# Mutations in a minibinder designed against the exodeoxyribonuclease 7 small subunit

The target is the small subunit of exodeoxyribonuclease 7 from the Bacteroidota/Chlorobiota group, possibly represented here by a single domain. The site is largely helical and mixes nonpolar with charged side chains.

Target sequence: MAKTKEQPSLEDQLRRLEDIARMLDAGDQPLDAQLKAFEEGMKLAADCRSYLTNAELTIERLTGDVRPEA

Starting binder, 92 residues: SEEKFKEVEELIEIIRKKAEILEKNPFFLDFVYIARLLLRGARKLAGFYPTDEVYDFLLDKLSTLLAKIDVVLERFRRVMAREKKAKKENNN

Here is the predicted structure of the unmutated complex.
């Protein structure tokens, strides 16, 4: 079934990264393909924003560093 | 070149050590896993294609990864410092 492609979940990002890692481990692709795959892996690391946002929210709860709102 | 290869290896080792610091907090485990997979991939690329072109590419990308890790580490250090101070004040 077709998935909505508006925003990948963390699981989807990790699965793609694991596929990239397997491709790089095998080393049987042309150099250009391997460089593009590594760059995609870098983008996946940068796009783990939801993961970092959740970590920041957890930190705010632990510290009580939440500003009151009107 | 050997100089650029050494720079790549140094960046990989710096990133690995900083990821070990983040691993102590379970909130960062997925990020640490991502970083470790990228480091493994970087070593494979440098091994299969030991050329200055690949080394320059890796130096650029690994420097970007290190900058992101440093931001995360600074936030982590702030949280730990706040918790340590709060615990000292309530240690009775």
């Amino acid at each position: 079934m077709a998935k909505t492609k508006e925003q990948p979940s963390l699981e989807d990002q990790l699965r793609r990264l694991e596929d990239i890692a397997r491709m790089l481990d095998a080393g049987d692709q042309p150099l250009d393909a391997q460089l593009k795959a590594f760059e995609e892996g870098m983008k996946l690391a940068a796009d783990c924003r939801s993961y970092l946002t959740n970590a920041e929210l957890t930190i705010e709860r632990l510290t009580g560093d939440v500003r009151p709102e009107a | 070149s050997e100089e650029k290869f050494k720079e790549v290896e140094e960046l990989i080792e710096i990133i690995r050590k900083k990821a070990e610091i983040l691993e102590k907090n379970p909130f960062f485990l997925d990020f640490v896993y991502i970083a470790r997979l990228l480091l493994r991939g970087a070593r494979k690329l440098a091994g299969f294609y030991p050329t200055d072109e690949v080394y320059d590419f890796l130096l650029d990308k690994l420097s970007t990864l290190l900058a992101k890790i440093d931001v995360v580490l600074e936030r982590f250090r702030r949280v730990m410092a706040r918790e340590k101070k709060a615990k000292k004040e309530n240690n009775n």

All structures and binding changes described here are computational predictions, not experimental observations. Mutations are always in the binder, and each mutant is compared with the parent sequence, meaning the best design up to that point.

## 1. F48L

Binder Phe48 lies in helix 2 and has no assignable partners, because the starting design cannot be placed reliably on the target. The mutation is predicted to be neutral and is not retained. Placement remains uncertain with this smaller hydrophobic side chain.

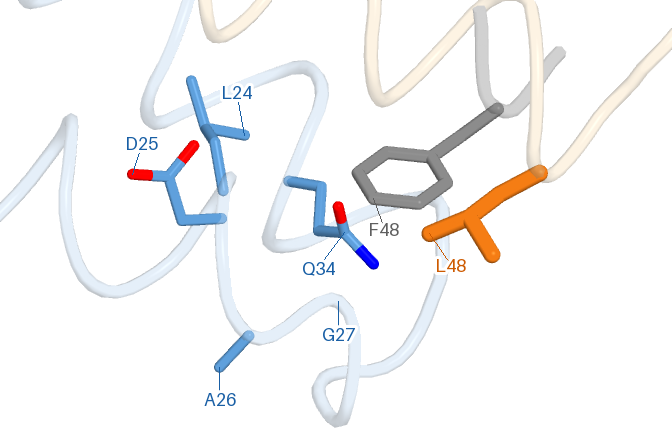
F48L with target Leu24, Asp25 and Gln34, showing the old side chain in gray, the new one in orange and target residues in blue. Dashes in these pictures mark polar contacts in a single prediction; the discussion ignores those that don't recur across predictions.

## 2. D30F + K44W + R82P

Binder Asp30 and Lys44 are in helix 2 and Arg82 is in helix 3, all without defined contacts. The mutant underperforms in silico and is set aside. It still lacks a dependable binding mode, so contacts offer no explanation, although proline may disturb helix 3.

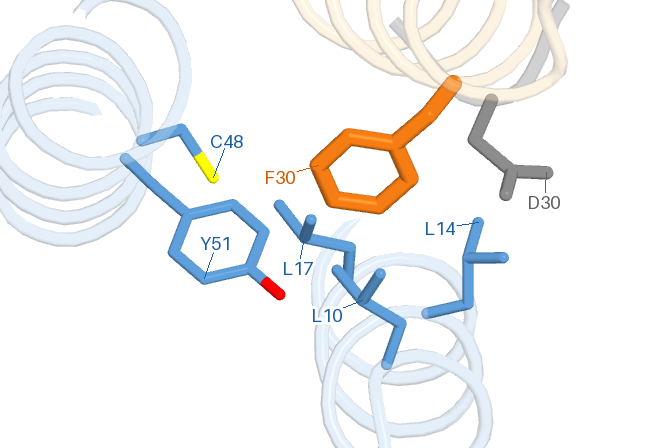
D30F with target Leu10, Leu14, Leu17, Cys48 and Tyr51.

## 3. F48R

Binder Phe48, still without known partners, becomes arginine. Predicted binding is much stronger, and this mutant becomes the parent sequence. A defined complex emerges, in which Arg48 hydrogen-bonds to target Gln34 and to the backbone of target Leu24 and Asp25, while resting against target Gly27. Arginine probably anchors the binder where the target helix gives way to a loop, donating hydrogen bonds that neither phenylalanine nor leucine can.

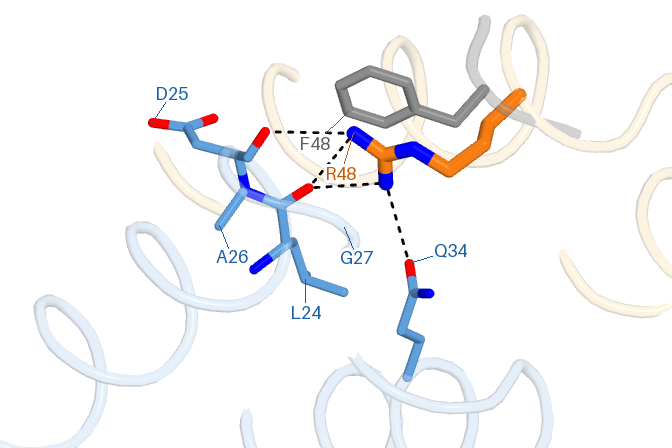
F48R with target Leu24, Asp25, Gly27 and Gln34.

## 4. E53R + R75I

In binder helix 3, Glu53 has no persistent partner, while Arg75 lies against target Glu56 and forms a salt bridge with it. The pair is predicted to be beneficial and is carried forward. Arg53 now bridges to target Asp32, and Ile75 contacts target Leu52, Thr53 and Glu56. Binder Val71 and Val72 also reach target Arg49. Better charge matching and broader nonpolar packing could both contribute.

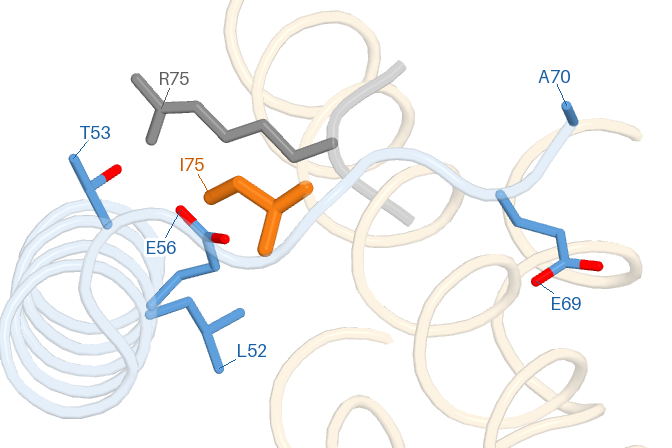
R75I with target Leu52, Thr53 and Glu56.

## 5. I34S + K44Y

In binder helix 2, Ile34 nestles among target Leu14, Leu17, Ala45 and Cys48, and Lys44 touches target Asp25. The mutant underperforms severely in silico and is discarded. The binder can no longer be positioned with confidence. A small polar serine would leave that hydrophobic patch poorly filled, though the tyrosine may share responsibility.

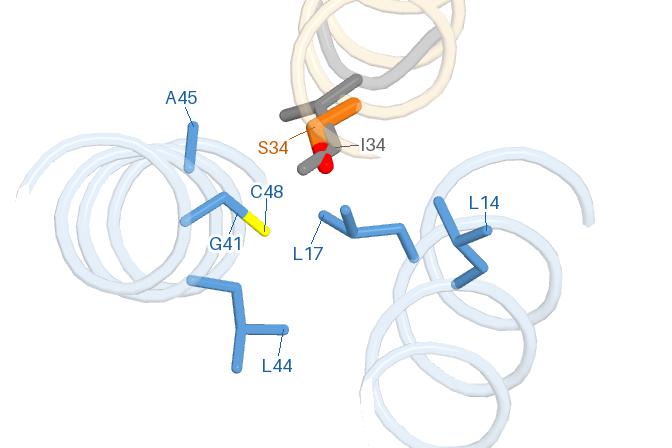
I34S with target Leu14, Leu17, Ala45 and Cys48.

## 6. Y33W + Y49W

Binder Tyr33, in helix 2, hydrogen-bonds to target Glu18. Binder Tyr49, in the following loop, contacts target Leu31 and hydrogen-bonds to target Gln34. Predicted binding is far weaker, so the parent sequence stands. The binder shifts and both hydrogen bonds disappear, leaving Trp33 against target Leu14 and Trp49 against target Leu31. The larger rings, which lack hydroxyl groups, may not fit the original arrangement.

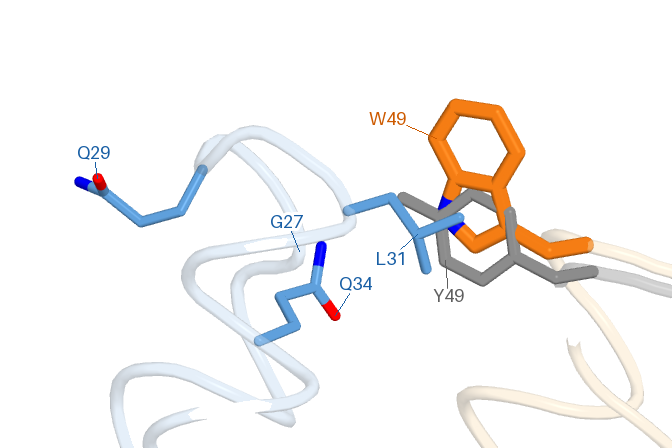
Y49W with target Gly27, Gln29, Leu31 and Gln34.

## 7. V54F + I75Y

Both positions are in binder helix 3, with Val54 touching target Leu31 and Ile75 touching target Leu52, Thr53 and Glu56. The combination is predicted to be strongly deleterious and is dropped. No reliable complex remains, suggesting that at least one of these sites lacks room for an aromatic ring.

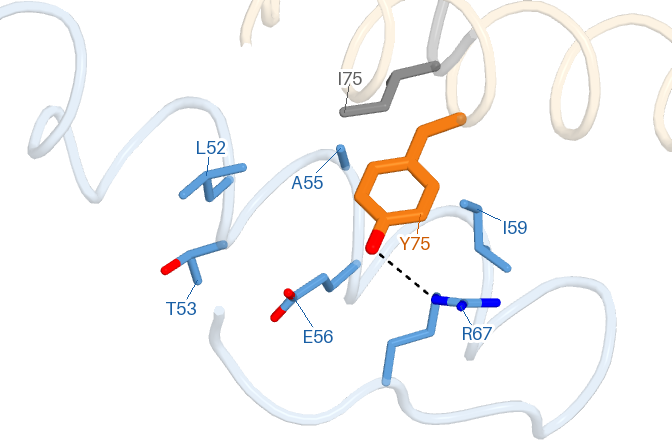
I75Y with target Leu52, Thr53 and Glu56.

## 8. Y33F + L38T

Binder Tyr33 hydrogen-bonds to target Glu18, while binder Leu38, also in helix 2, covers target Phe38, Gly41 and Met42. This mutant underperforms by a wide margin in silico and is not kept. Phe33 touches target Leu14 and Glu18 without the hydrogen bond, and Thr38 no longer reaches target Gly41. Leucine plausibly fills the space over glycine better than the shorter, more polar threonine, but the two mutations are not separated.

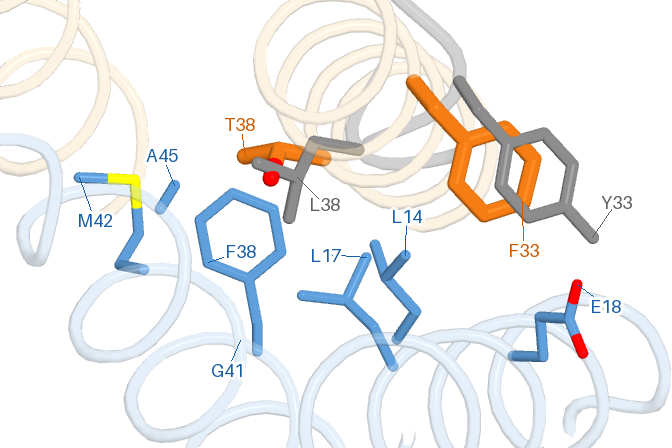
Y33F + L38T with target Leu14, Glu18, Phe38, Gly41 and Met42.

## 9. I34E + R82W

Binder Ile34 occupies the hydrophobic patch around target Leu17, and binder Arg82 forms a salt bridge with target Glu56. Predicted binding is weaker, and the parent sequence is unchanged. Glu34 stays in the patch but loses target Cys48, while Trp82 trades the salt bridge for contact with target Ile59. Binder Phe27 and Phe31 also lose target Leu52. A carboxylate in nonpolar surroundings and the missing ion pair are both plausible costs.

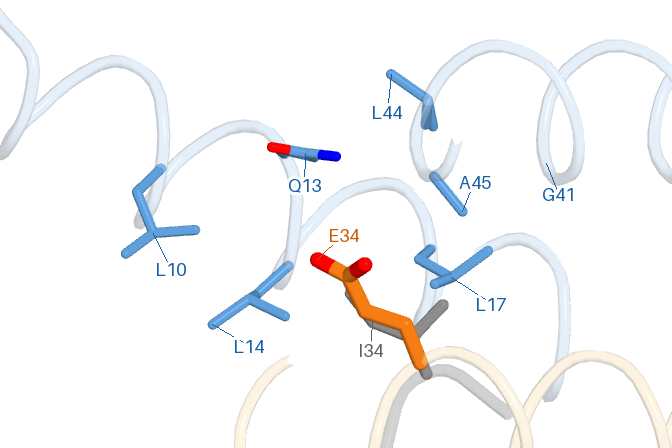
I34E with target Leu14, Leu17 and Ala45.

## 10. R53E + K61L

Binder Arg53 pairs with target Asp32. Further along helix 3, binder Lys61 stretches across target Phe38, Glu39 and Met42 and forms a salt bridge with Glu39. The mutations are predicted to be highly deleterious together and are not adopted. Glu53 has no lasting contact, and Leu61 keeps the packing but not the charge pairing. The binder probably suffers from losing positive charge opposite an acidic stretch of the target.

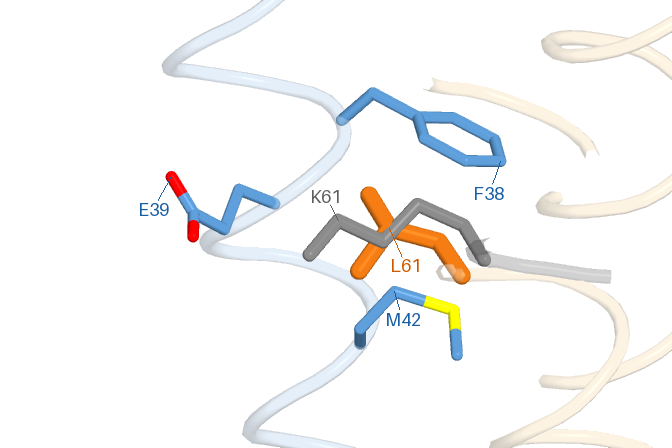
K61L with target Phe38, Glu39 and Met42.

## 11. R53N + L65Y

Binder Arg53 bridges to target Asp32, and binder Leu65, in the same helix, rests on target Met42. Predicted binding weakens sharply, and the mutant is set aside. Its position on the target becomes uncertain. Asparagine cannot form the salt bridge and tyrosine may crowd the methionine, so either could be responsible.

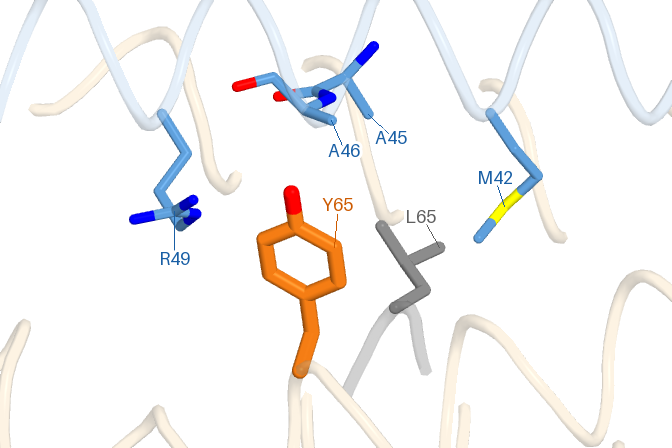
L65Y, laid onto the parent's pose, with target Met42, Ala45, Ala46 and Arg49.

## 12. K44L

Binder Lys44 touches target Asp25 without forming a salt bridge. The mutant performs about as well as its parent in silico and is not carried forward. Leu44 adds contact with target Leu24, but binder Leu45 loses that same residue and binder Arg48 loses target Gly27. These changes may cancel, and the lysine's charge appears dispensable.

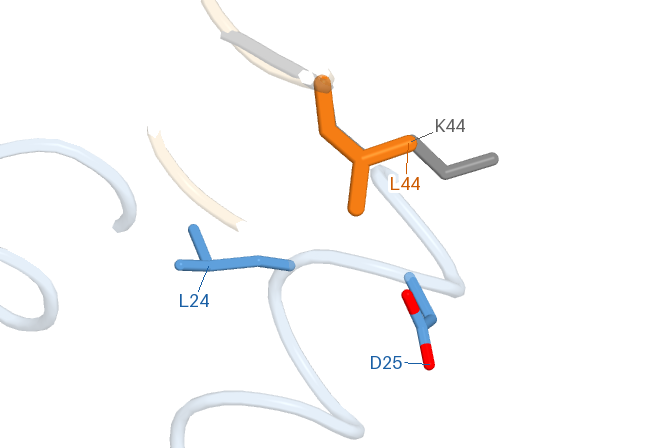
K44L with target Leu24 and Asp25.

## 13. K88G

Binder Lys88, near the end of helix 3, makes no sustained contact with the target. The mutation is predicted to be neutral, and the parent sequence stays. Glycine makes no contact either, as expected for a position outside the interface. Contacts gained elsewhere, including those with target Ile59, bring no evident advantage.

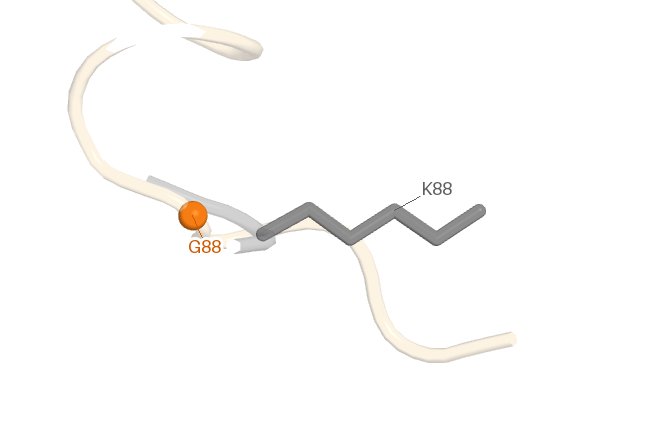
K88G, with the parent binder laid onto the mutant's pose and no target residue close enough to be drawn.

## 14. D30P + Y33I + K68D

Binder Asp30 touches target Leu10 and Leu14, and binder Tyr33 hydrogen-bonds to target Glu18. In helix 3, binder Lys68 contacts target Ala46 and Arg49, placing like charges close together. The mutant outperforms the parent sequence in silico and replaces it.

Asp68 forms a salt bridge with target Arg49, whereas Pro30 and Ile33 only graze target Cys48 and Leu17, respectively. Turning repulsion into attraction is the most plausible source of the gain, although no mutant isolates it. The Tyr33 hydrogen bond is evidently not essential in this setting, which casts suspicion on Y49W and L38T in mutants 6 and 8.

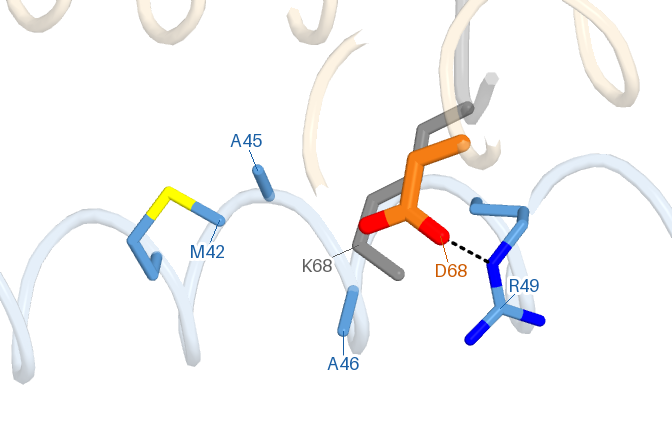
K68D with target Met42, Ala45, Ala46 and Arg49.

## 15. A42W

Binder Ala42, in helix 2, sits against target Phe38. Tryptophan here is predicted to be strongly deleterious and is not retained. Despite its size, it makes only glancing contact with target Phe38, and binder Asp68 loses its packing against target Arg49. The ring probably cannot fit where alanine allows a close approach.

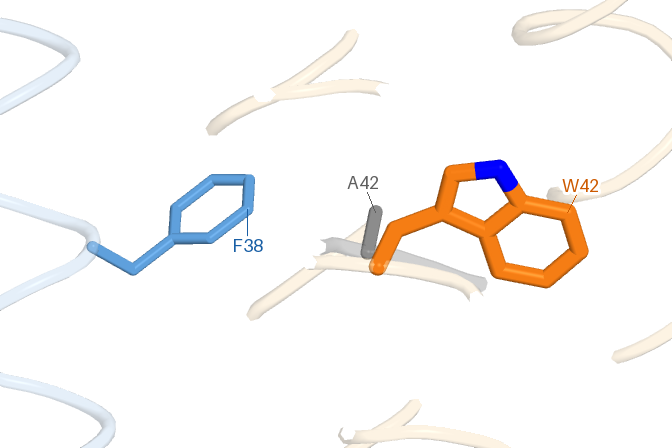
A42W with target Phe38.

## 16. F28E + R48I + L65M

Binder Phe28, in helix 2, contacts target Leu52, and binder Leu65 contacts target Met42. Binder Arg48 hydrogen-bonds to target Leu24, Asp25 and Gln34. Predicted binding is much weaker, and the parent sequence is kept. Ile48 has no stable partner, Glu28 scarcely reaches target Leu52, and Met65 still touches target Met42. Loss of the arginine anchor likely matters, in line with mutant 3, though replacing an aromatic ring with a charge may add to the cost.

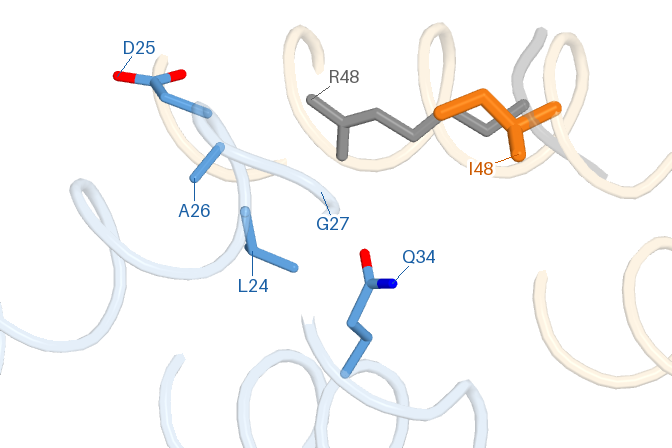
R48I with target Leu24, Asp25, Gly27 and Gln34.

## The best design

Mutant 14 is the best overall, carrying D30P + Y33I + F48R + E53R + K68D + R75I. Its modelled interface is well defined, and its predicted binding is far stronger than that of the starting design.

Final binder: SEEKFKEVEELIEIIRKKAEILEKNPFFLPFVIIARLLLRGARKLAGRYPTDRVYDFLLDKLSTLLADIDVVLEIFRRVMAREKKAKKENNN

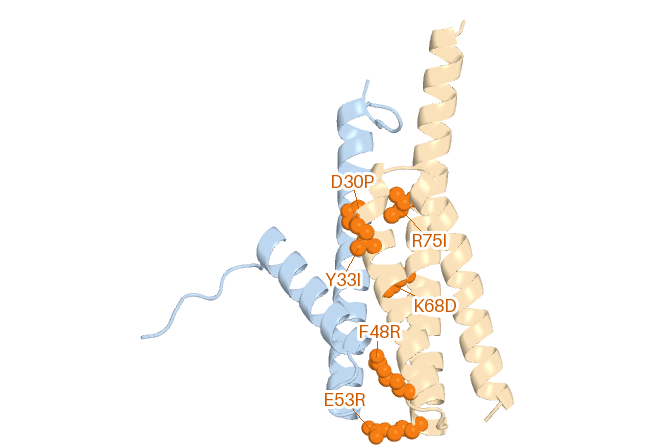
The final complex, with the target in pale blue, the binder in pale orange and side chains that differ from the start as orange spheres.

## What the target wants from a binder

The predictions most clearly favor arginine at binder position 48, where it hydrogen-bonds to target Gln34 and the backbone of target Leu24 and Asp25. Nearby, binder Tyr49 also engages target Gln34.

They also favor a closely fitted nonpolar core. Binder Ile34, Leu38, Leu45 and Phe57 cover the surface formed by target Leu17, Leu24, Leu35, Phe38, Met42 and Ala45, with a small alanine at binder position 42. Binder Val54, Leu65 and Ile75 extend the packing with aliphatic side chains, and binder Phe27 and Phe28 meet target Leu52.

Around this core, the favored design matches charges. Binder Arg40, Arg53 and Lys61 face target Asp25, Asp32 and Glu39, respectively, and binder Arg78 and Arg82 face target Glu56. Target Arg49 is met by an acid at binder position 68.

The predictions argue against tryptophan at binder position 42 and against the hydrophobic residues tried at 48. With less certainty, because the mutations come in combinations, they disfavor polar residues at binder positions 34 and 38, larger rings at 49, 54, 65 and 75, and loss of positive charge at 53, 61 and 82.